# Mutating a minibinder against a Caloramator mitchellensis protein

The target was the putative Se/S carrier protein-like domain-containing protein from Caloramator mitchellensis.

Target sequence: MRNYILFTSYNNGLRLSSILKDSGIKHTISPTPRELSTCCGISIMYEKNDEDEIKRLVEEKKVEVLGFFTLDKEIKSFYK

Starting binder: SDEPSADFKEFIKNADIELVILLLDSVKTWKDILEEDDDPDVKQFVKNAAMNLKAWAKKNGLDLDDYADLDELADDDS

In silico complex, binder last:
């Protein structure tokens, strides 16, 4: 299971990544999967356990997001 | 239908340096993603994004030796 946040602009996606980094929340800036067709070529992958905190930050910081989506894909090995 | 490369190039042209560096740091993860996912649309986006990031890094005086993955991703379809 992979969880993605989608955006309508690169700036919005990277602003959220900066906020998550400052909050110590693990995430990955990833090319948007083909299954999640959007106008923005990047997305944020995140851990499901962090979703409620991320949604809180999105509301607090007023970051515009397209939505939160889940795909049934296995991650080979991003973490070292 | 879209031209994501045109939108990406316009974004990077005016982007805050801090944000572009977040992208640069993520590129090595993109290499791993492409090894698992051979979607041609994703590969084309990554190739184009890497080309634009390489040009941006050069313009801003960054040492491209620290970003060797950019060369590989920009020239992947040799």
């Amino acid at each position: 299971m992979r969880n993605y946040i989608l955006f309508t602009s690169y700036n919005n996606g990277l602003r959220l990544s900066s906020i998550l980094k400052d909050s110590g929340i693990k995430h990955t800036i990833s090319p948007t999967p083909r299954e999640l067709s959007t106008c923005c070529g990047i997305s944020i992958m995140y851990e499901k356990n962090d979703e409620d905190e991320i949604k809180r930050l999105v509301e607090e910081k007023k970051v515009e997001v397209l939505g939160f989506f889940t795909l049934d894909k296995e991650i080979k090995s991003f973490y070292k | 239908s879209d031209e994501p490369s045109a939108d990406f190039k316009e974004f990077i042209k005016n982007a805050d340096i801090e944000l572009v560096i977040l992208l640069l740091d993520s590129v090595k993860t993109w290499k791993d993603i492409l090894e698992e996912d051979d979607d041609p649309d994703v590969k084309q986006f990554v190739k184009n994004a890497a080309m634009n990031l390489k040009a941006w890094a050069k313009k801003n005086g960054l040492d491209l030796d620290d970003y060797a993955d950019l060369d590989e991703l920009a020239d992947d379809d040799s």

All structures and binding effects described here were computed, not measured.

Trial 1. T29D raised predicted affinity and gave the new working design. In the binder's second helix, Asp29 rested against target Thr28 just as threonine had, while binder Trp30 lost its contact with target Ile42. These contacts did not explain the benefit of the added negative charge.

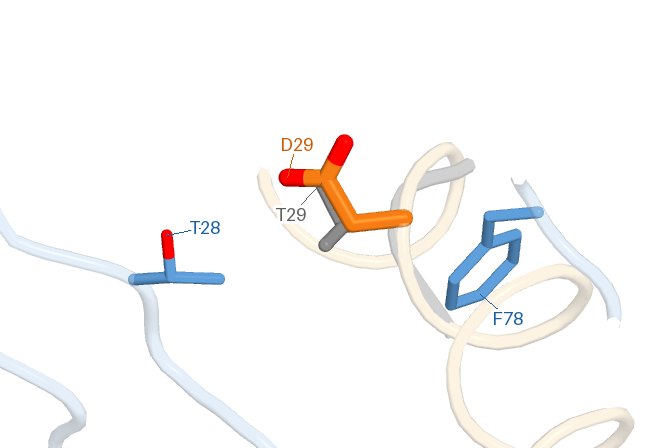
T29D beside target Thr28 and Phe78, with the old side chain in gray, the new one in orange and target residues in blue. Throughout, dashed lines are the polar contacts of just the one model drawn; the text goes by what most predictions agree on, which may be fewer bonds.

Trial 2. Our calculations indicated that S26M strongly disfavored complex formation. This second-helix position still touched target Ile29, but binder Asp39 and Phe45 lost their packing against target Arg34 and Tyr10, respectively. Methionine may have been too bulky for the space, disturbing the fit elsewhere.

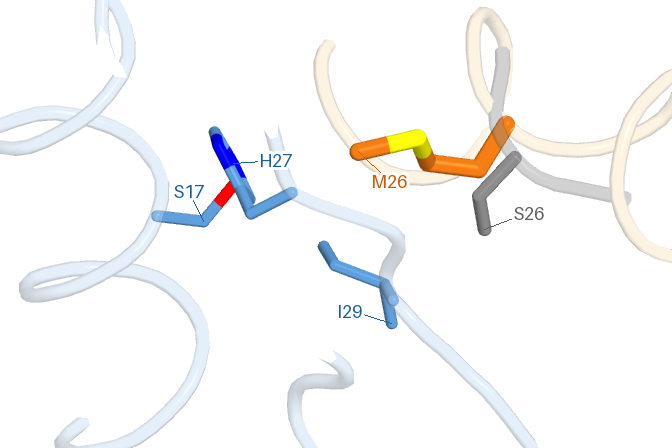
S26M with target Ser17, His27 and Ile29.

Trial 3. With L22M, predicted binding suffered. Leucine in the second helix had touched target Ser18, and the longer methionine also reached Leu14 and Ser17. The wider reach did not pay off, perhaps because a flexible side chain costs more to hold still.

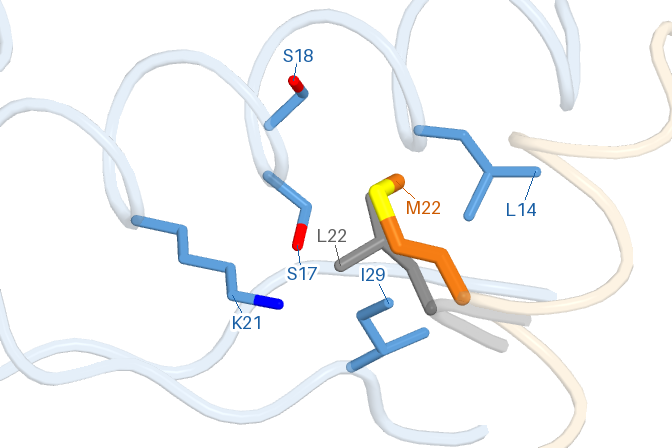
L22M among target Leu14, Ser17, Ser18 and Lys21.

Trial 4. According to the structural model, L22M+W30M sharply decreased binding. The variant could not be placed reliably on the target. Binder Trp30, in the second helix, had lain against target Pro31 and hydrogen-bonded to the backbone of target Ile29. Losing its ring may have compounded the cost of L22M.

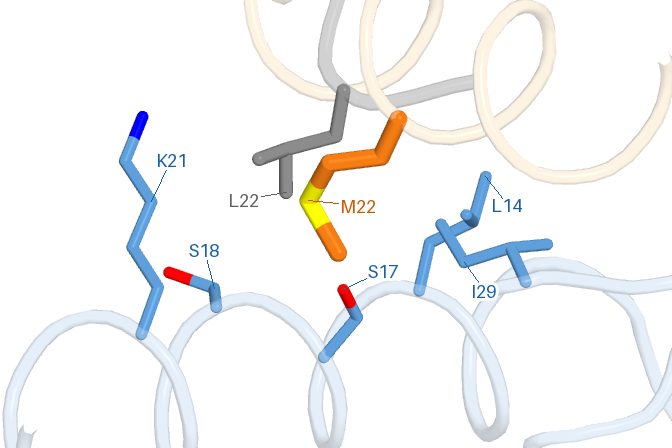
L22M near target Leu14, Ser17 and Ser18, with the variant laid onto the earlier design's pose.

Trial 5. The D29N variant was predicted to bind about as well as the working design. The neutral amide hydrogen-bonded to target Thr28, where aspartate had simply packed, suggesting that a negative charge was not essential here. The binder kept Asp29.

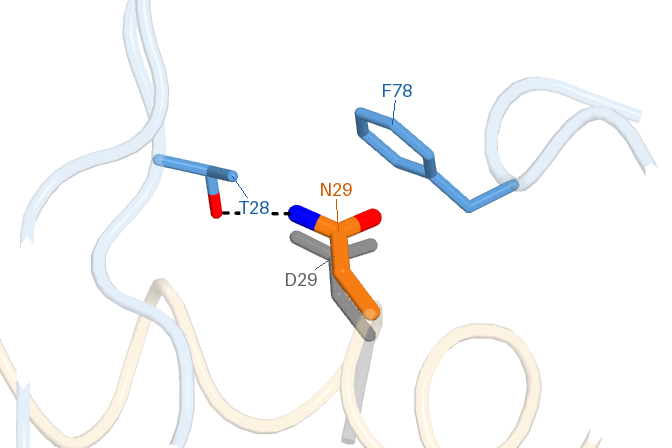
D29N beside target Thr28 and Phe78.

Trial 6. With D7T+D39Y+V46Q included, the binder was expected to fall far short of the working design. Its Asp7, Asp39 and Val46 had touched target Tyr10, Arg34 and Pro31, respectively, and no dependable arrangement emerged without them. Removing an acid near arginine or putting a polar group against proline could have hurt, but the effects were not separable.

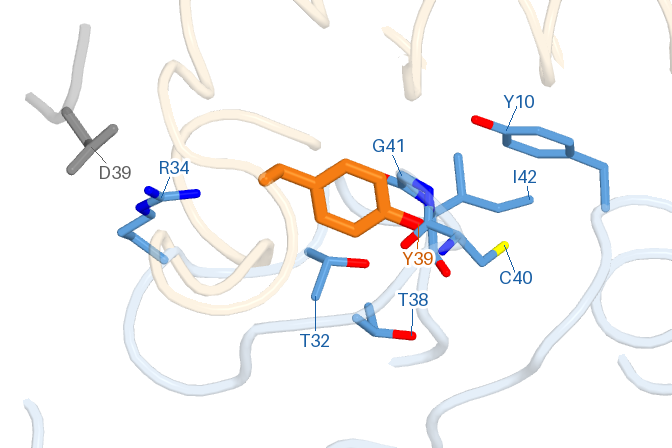
D39Y near target Thr32, Arg34 and Thr38, with the variant superimposed on the earlier design's pose.

Trial 7. F11Y left predicted affinity about level and was not kept. The first-helix ring still lay against target Tyr10, Asn11 and Leu14, and tyrosine added a hydrogen bond to Asn11. Binder Phe45 lost contact with target Tyr10, possibly offsetting that gain.

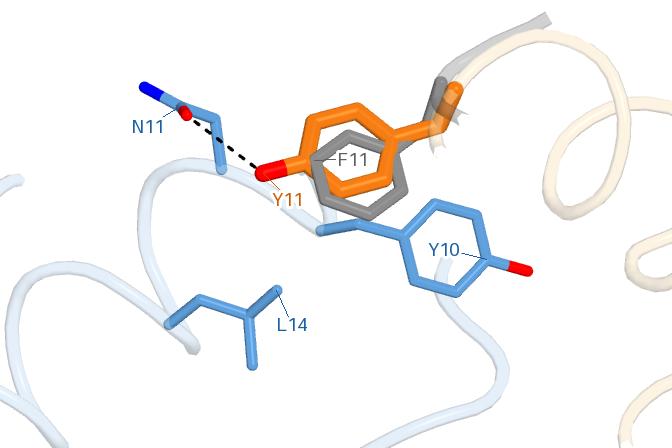
F11Y with target Tyr10, Asn11 and Leu14.

Trial 8. Our calculations indicated that D7S+W30M heavily disfavored complex formation. The original residues had engaged target Tyr10, Ile29 and Pro31, but the variant's placement was too uncertain to assign contacts. Sharing W30M with trial 4 made the missing tryptophan a suspect, though neither trial isolated it.

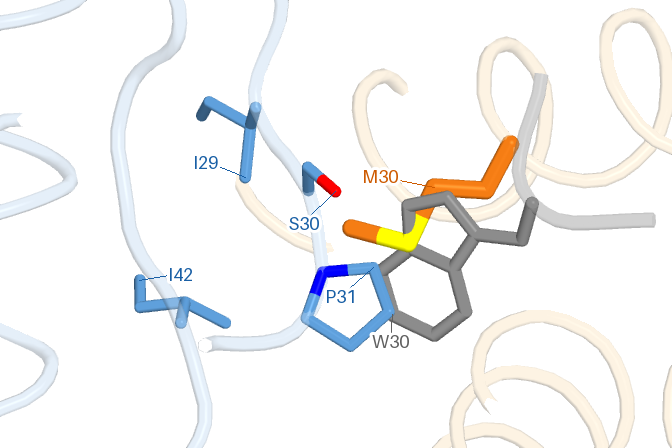
W30M with target Ile29, Ser30, Pro31 and Ile42.

Trial 9. With L19Q+D76A, modelled binding improved, and both mutations entered the working design. In the second helix, Gln19 preserved leucine's contact with target Leu14 and added a hydrogen bond to target Asn11. Binder Glu18 also gained one to target Ser18. Binder loop position 76 had no lasting contact before or after, so the amide was the likelier contributor, although it was not tested alone.

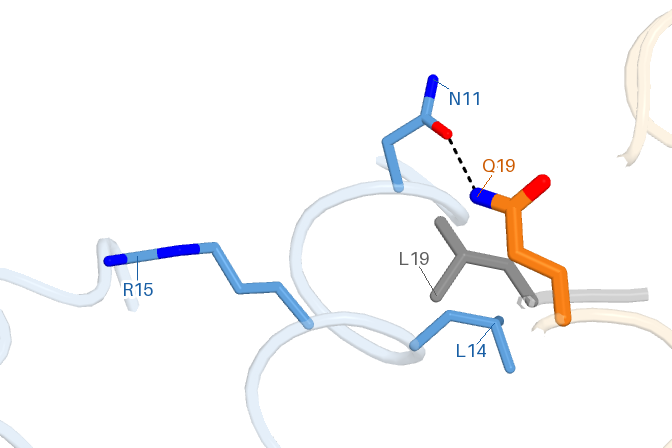
L19Q beside target Asn11, Leu14 and Arg15.

Trial 10. According to the structural model, D37I decreased binding. Asp37, in the binder's second helix, had formed a salt bridge with target Lys73, whereas isoleucine only grazed target Pro31. The bond from binder Glu18 to target Ser18 also disappeared. An acid apparently suited this positively charged neighborhood better.

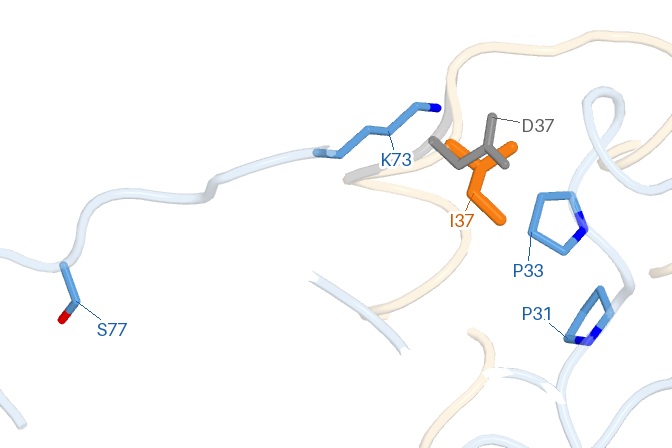
D37I with target Pro31, Pro33 and Lys73.

Trial 11. The V42E variant was predicted to bind about as well as the working design, which stayed unchanged. Valine in the third helix had only brushed target Pro31, Thr32 and Arg34, while the longer glutamate settled against Pro31 and Pro33. Binder Asp37 gained a salt bridge to target Arg2, yet the added contacts brought no clear advantage.

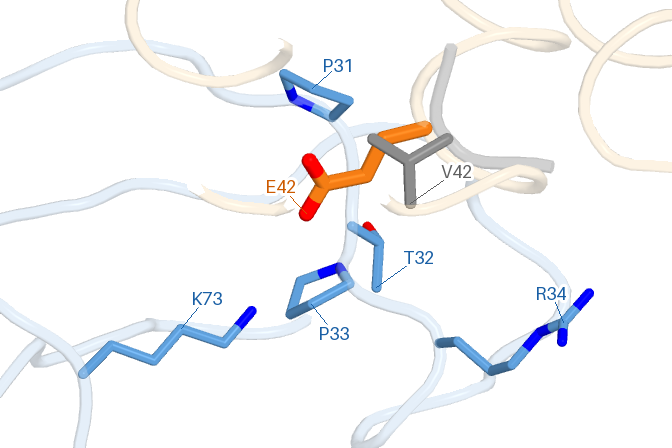
V42E with target Pro31, Thr32, Pro33 and Arg34.

Trial 12. With W30M+V42E included, the binder was expected to trail the working design badly. No reliable bound structure emerged. Because V42E alone had been neutral, this pointed to W30M, probably because methionine lacks tryptophan's broad ring and hydrogen-bond donor.

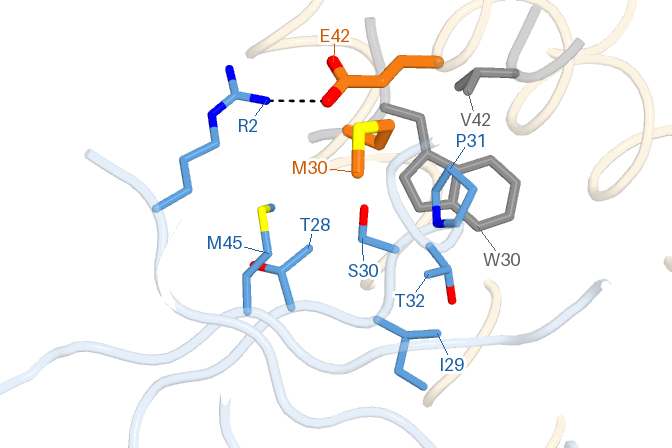
W30M+V42E with target residues including Ile29, Ser30, Pro31 and Thr32.

Trial 13. E3P lowered predicted affinity. Neither residue held a steady target contact from this spot early in the first helix, but binder Asp41 lost its salt bridge to target Arg34. Proline's rigid backbone may have shifted the fit indirectly.

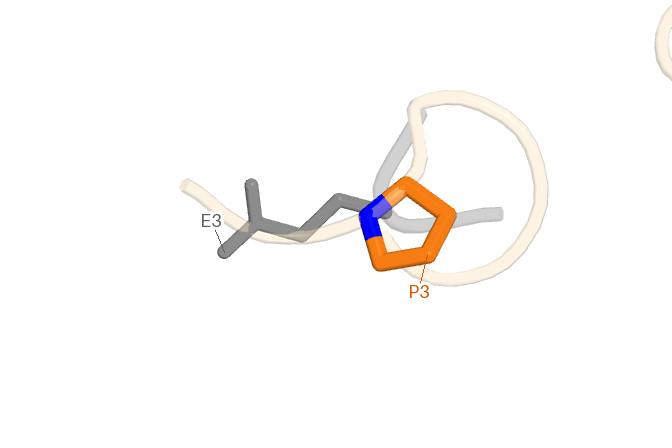
E3P, with no target residue close enough to be drawn.

Trial 14. Our calculations indicated that D7S+S26A+V42E favored complex formation, and all three joined the working design. In the first helix, Ser7 hydrogen-bonded to target Tyr10 and the Cys39 backbone, residues that aspartate had only skimmed. Binder Ala26 gave up serine's bond to the backbone of target Ile29 but stayed against that residue. Binder Glu42 again met target Pro31 and Pro33, and binder Asp37 paired with target Arg2. Since V42E alone had been neutral, the gain seemed to need at least one of the other mutations.

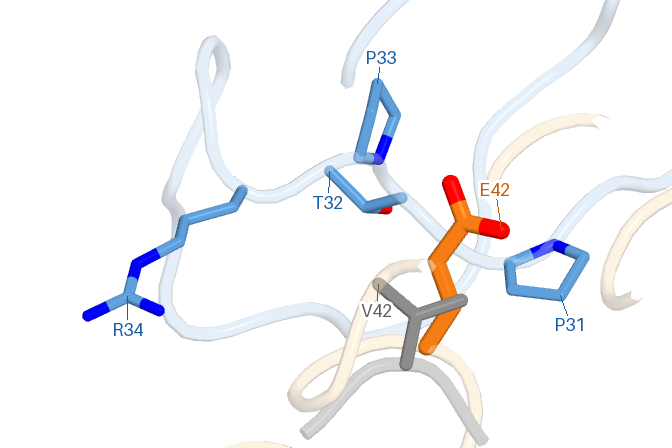
V42E beside target Pro31, Thr32, Pro33 and Arg34.

Trial 15. With K58R, predicted binding suffered greatly. This third-helix position kept its positive charge and had no stable target contact in either form. Elsewhere, binder Ile33, Asp37 and Asp39 lost interactions with target Pro31, Arg2 and Arg34, respectively. How so mild a swap would cause this was unclear.

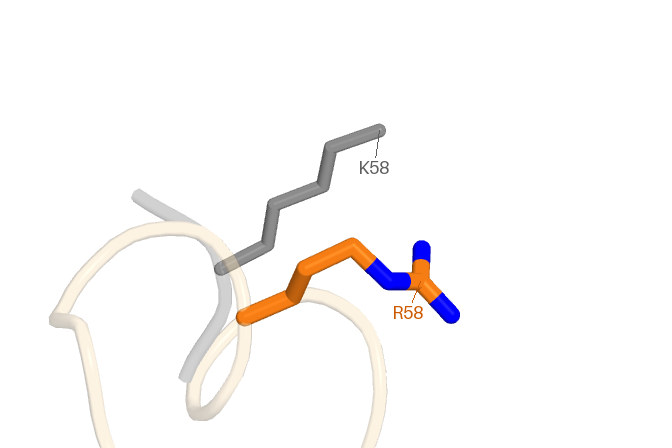
K58R, with no target residue within drawing range.

Trial 16. According to the structural model, F8S greatly decreased binding. Serine still touched target Tyr10 from the first helix, but binder Pro4 and Ser7 lost their hydrogen bonds to that tyrosine, and Ser7 also lost its bond to target Cys39. The large phenylalanine ring may have held this end of the helix in position.

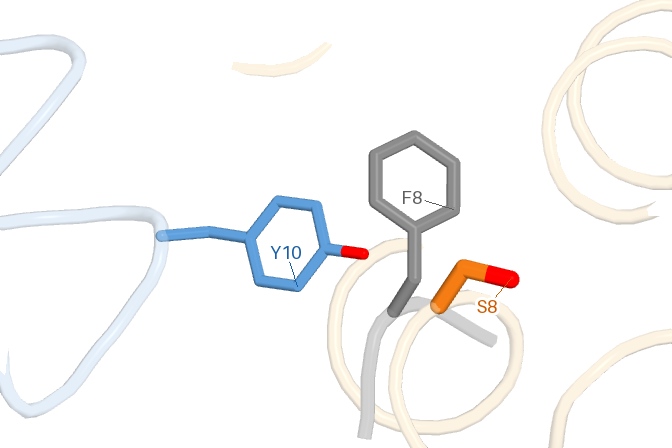
F8S beside target Tyr10.

Trial 17. The L62I variant was predicted to bind worse. Neither side chain engaged the target steadily from this loop. Binder Glu35 gained a salt bridge to target Arg2, but binder Ser7 lost its bonds to target Tyr10 and Cys39. Branching nearer the backbone may have altered the binder's own packing.

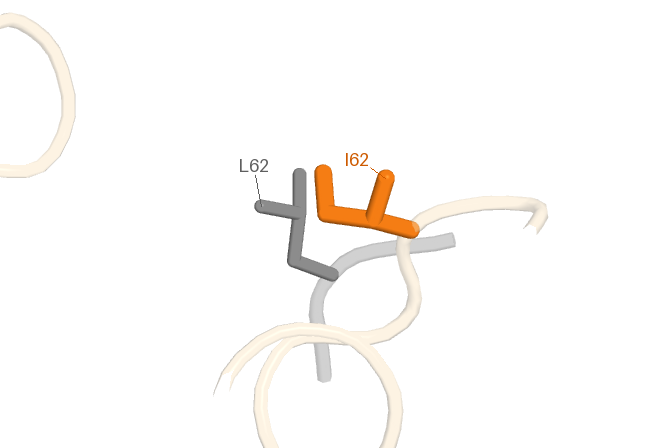
L62I, with no target residue near enough to show.

Trial 18. With K9A+E72A included, the binder was expected to underperform the working design. These positions, in the first and fourth helices, had no persistent target contacts before or after losing their charges, so the interface offered no explanation.

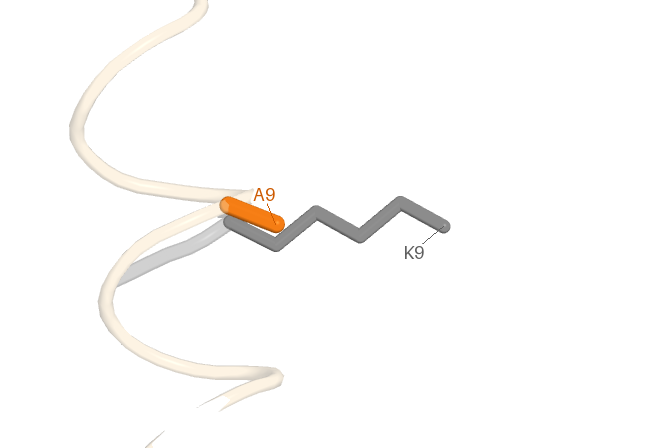
K9A, with no target residue close enough to appear.

Trial 19. P4K+W30M brought predicted affinity down. In the first helix, Lys4 kept proline's backbone hydrogen bond to target Tyr10, added one to the target's Thr32 backbone and touched its Gly41. Binder Met30 lay along target Ile29, Ser30 and Pro31 without tryptophan's hydrogen bond. Lysine's contacts may have softened the loss relative to the other W30M variants, but P4K was never tested alone.

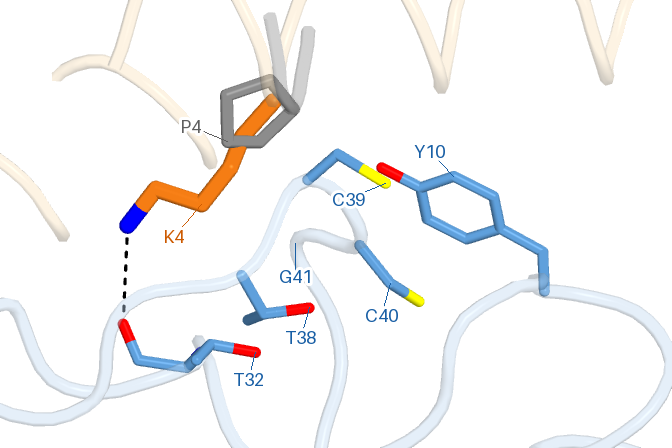
P4K with target Tyr10, Thr32, Cys39 and Gly41.

The best design came from trial 14 and carried D7S+L19Q+S26A+T29D+V42E+D76A. It was predicted to bind far better than the starting binder, with a confidently modelled interface.

Final binder: SDEPSASFKEFIKNADIEQVILLLDAVKDWKDILEEDDDPDEKQFVKNAAMNLKAWAKKNGLDLDDYADLDELADADS

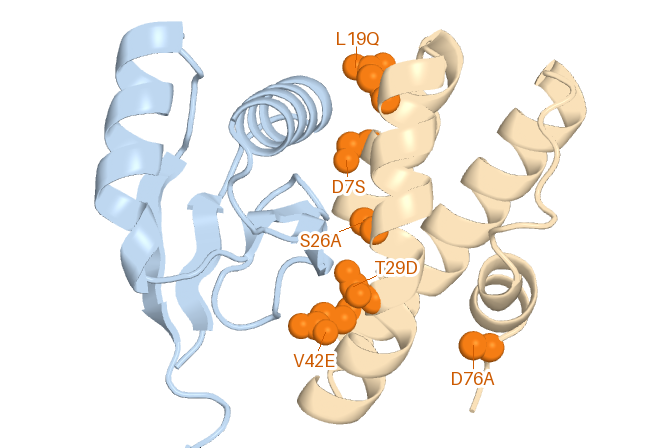
The whole final complex, with the target in pale blue, the binder in pale orange and side chains that differ from the start as orange spheres.

For this target, the predictions favor an aromatic and hydrophobic center. Binder Trp30 covers target Pro31 and bonds to the Ile29 backbone, while binder Phe8, Phe11 and Phe45 gather around target Tyr10, with tyrosine tolerated at position 11. Binder Leu22 and Leu23 meet target Leu14, and binder Ile33 and Val46 add packing at target Pro31.

Around that center, they favor hydrogen-bonding side chains at binder positions 7, 19 and 29, a small residue at 26, and acids at 37 and 41 facing target Arg2 and Arg34. Support for Ser7, Gln19 and Ala26 comes only from combined mutations, and Asp41 was never varied. The predictions argue against methionine at binder positions 22, 26 or 30, serine at 8 and isoleucine at 37. They also advise care away from the interface, where even conservative swaps weakened modelled binding.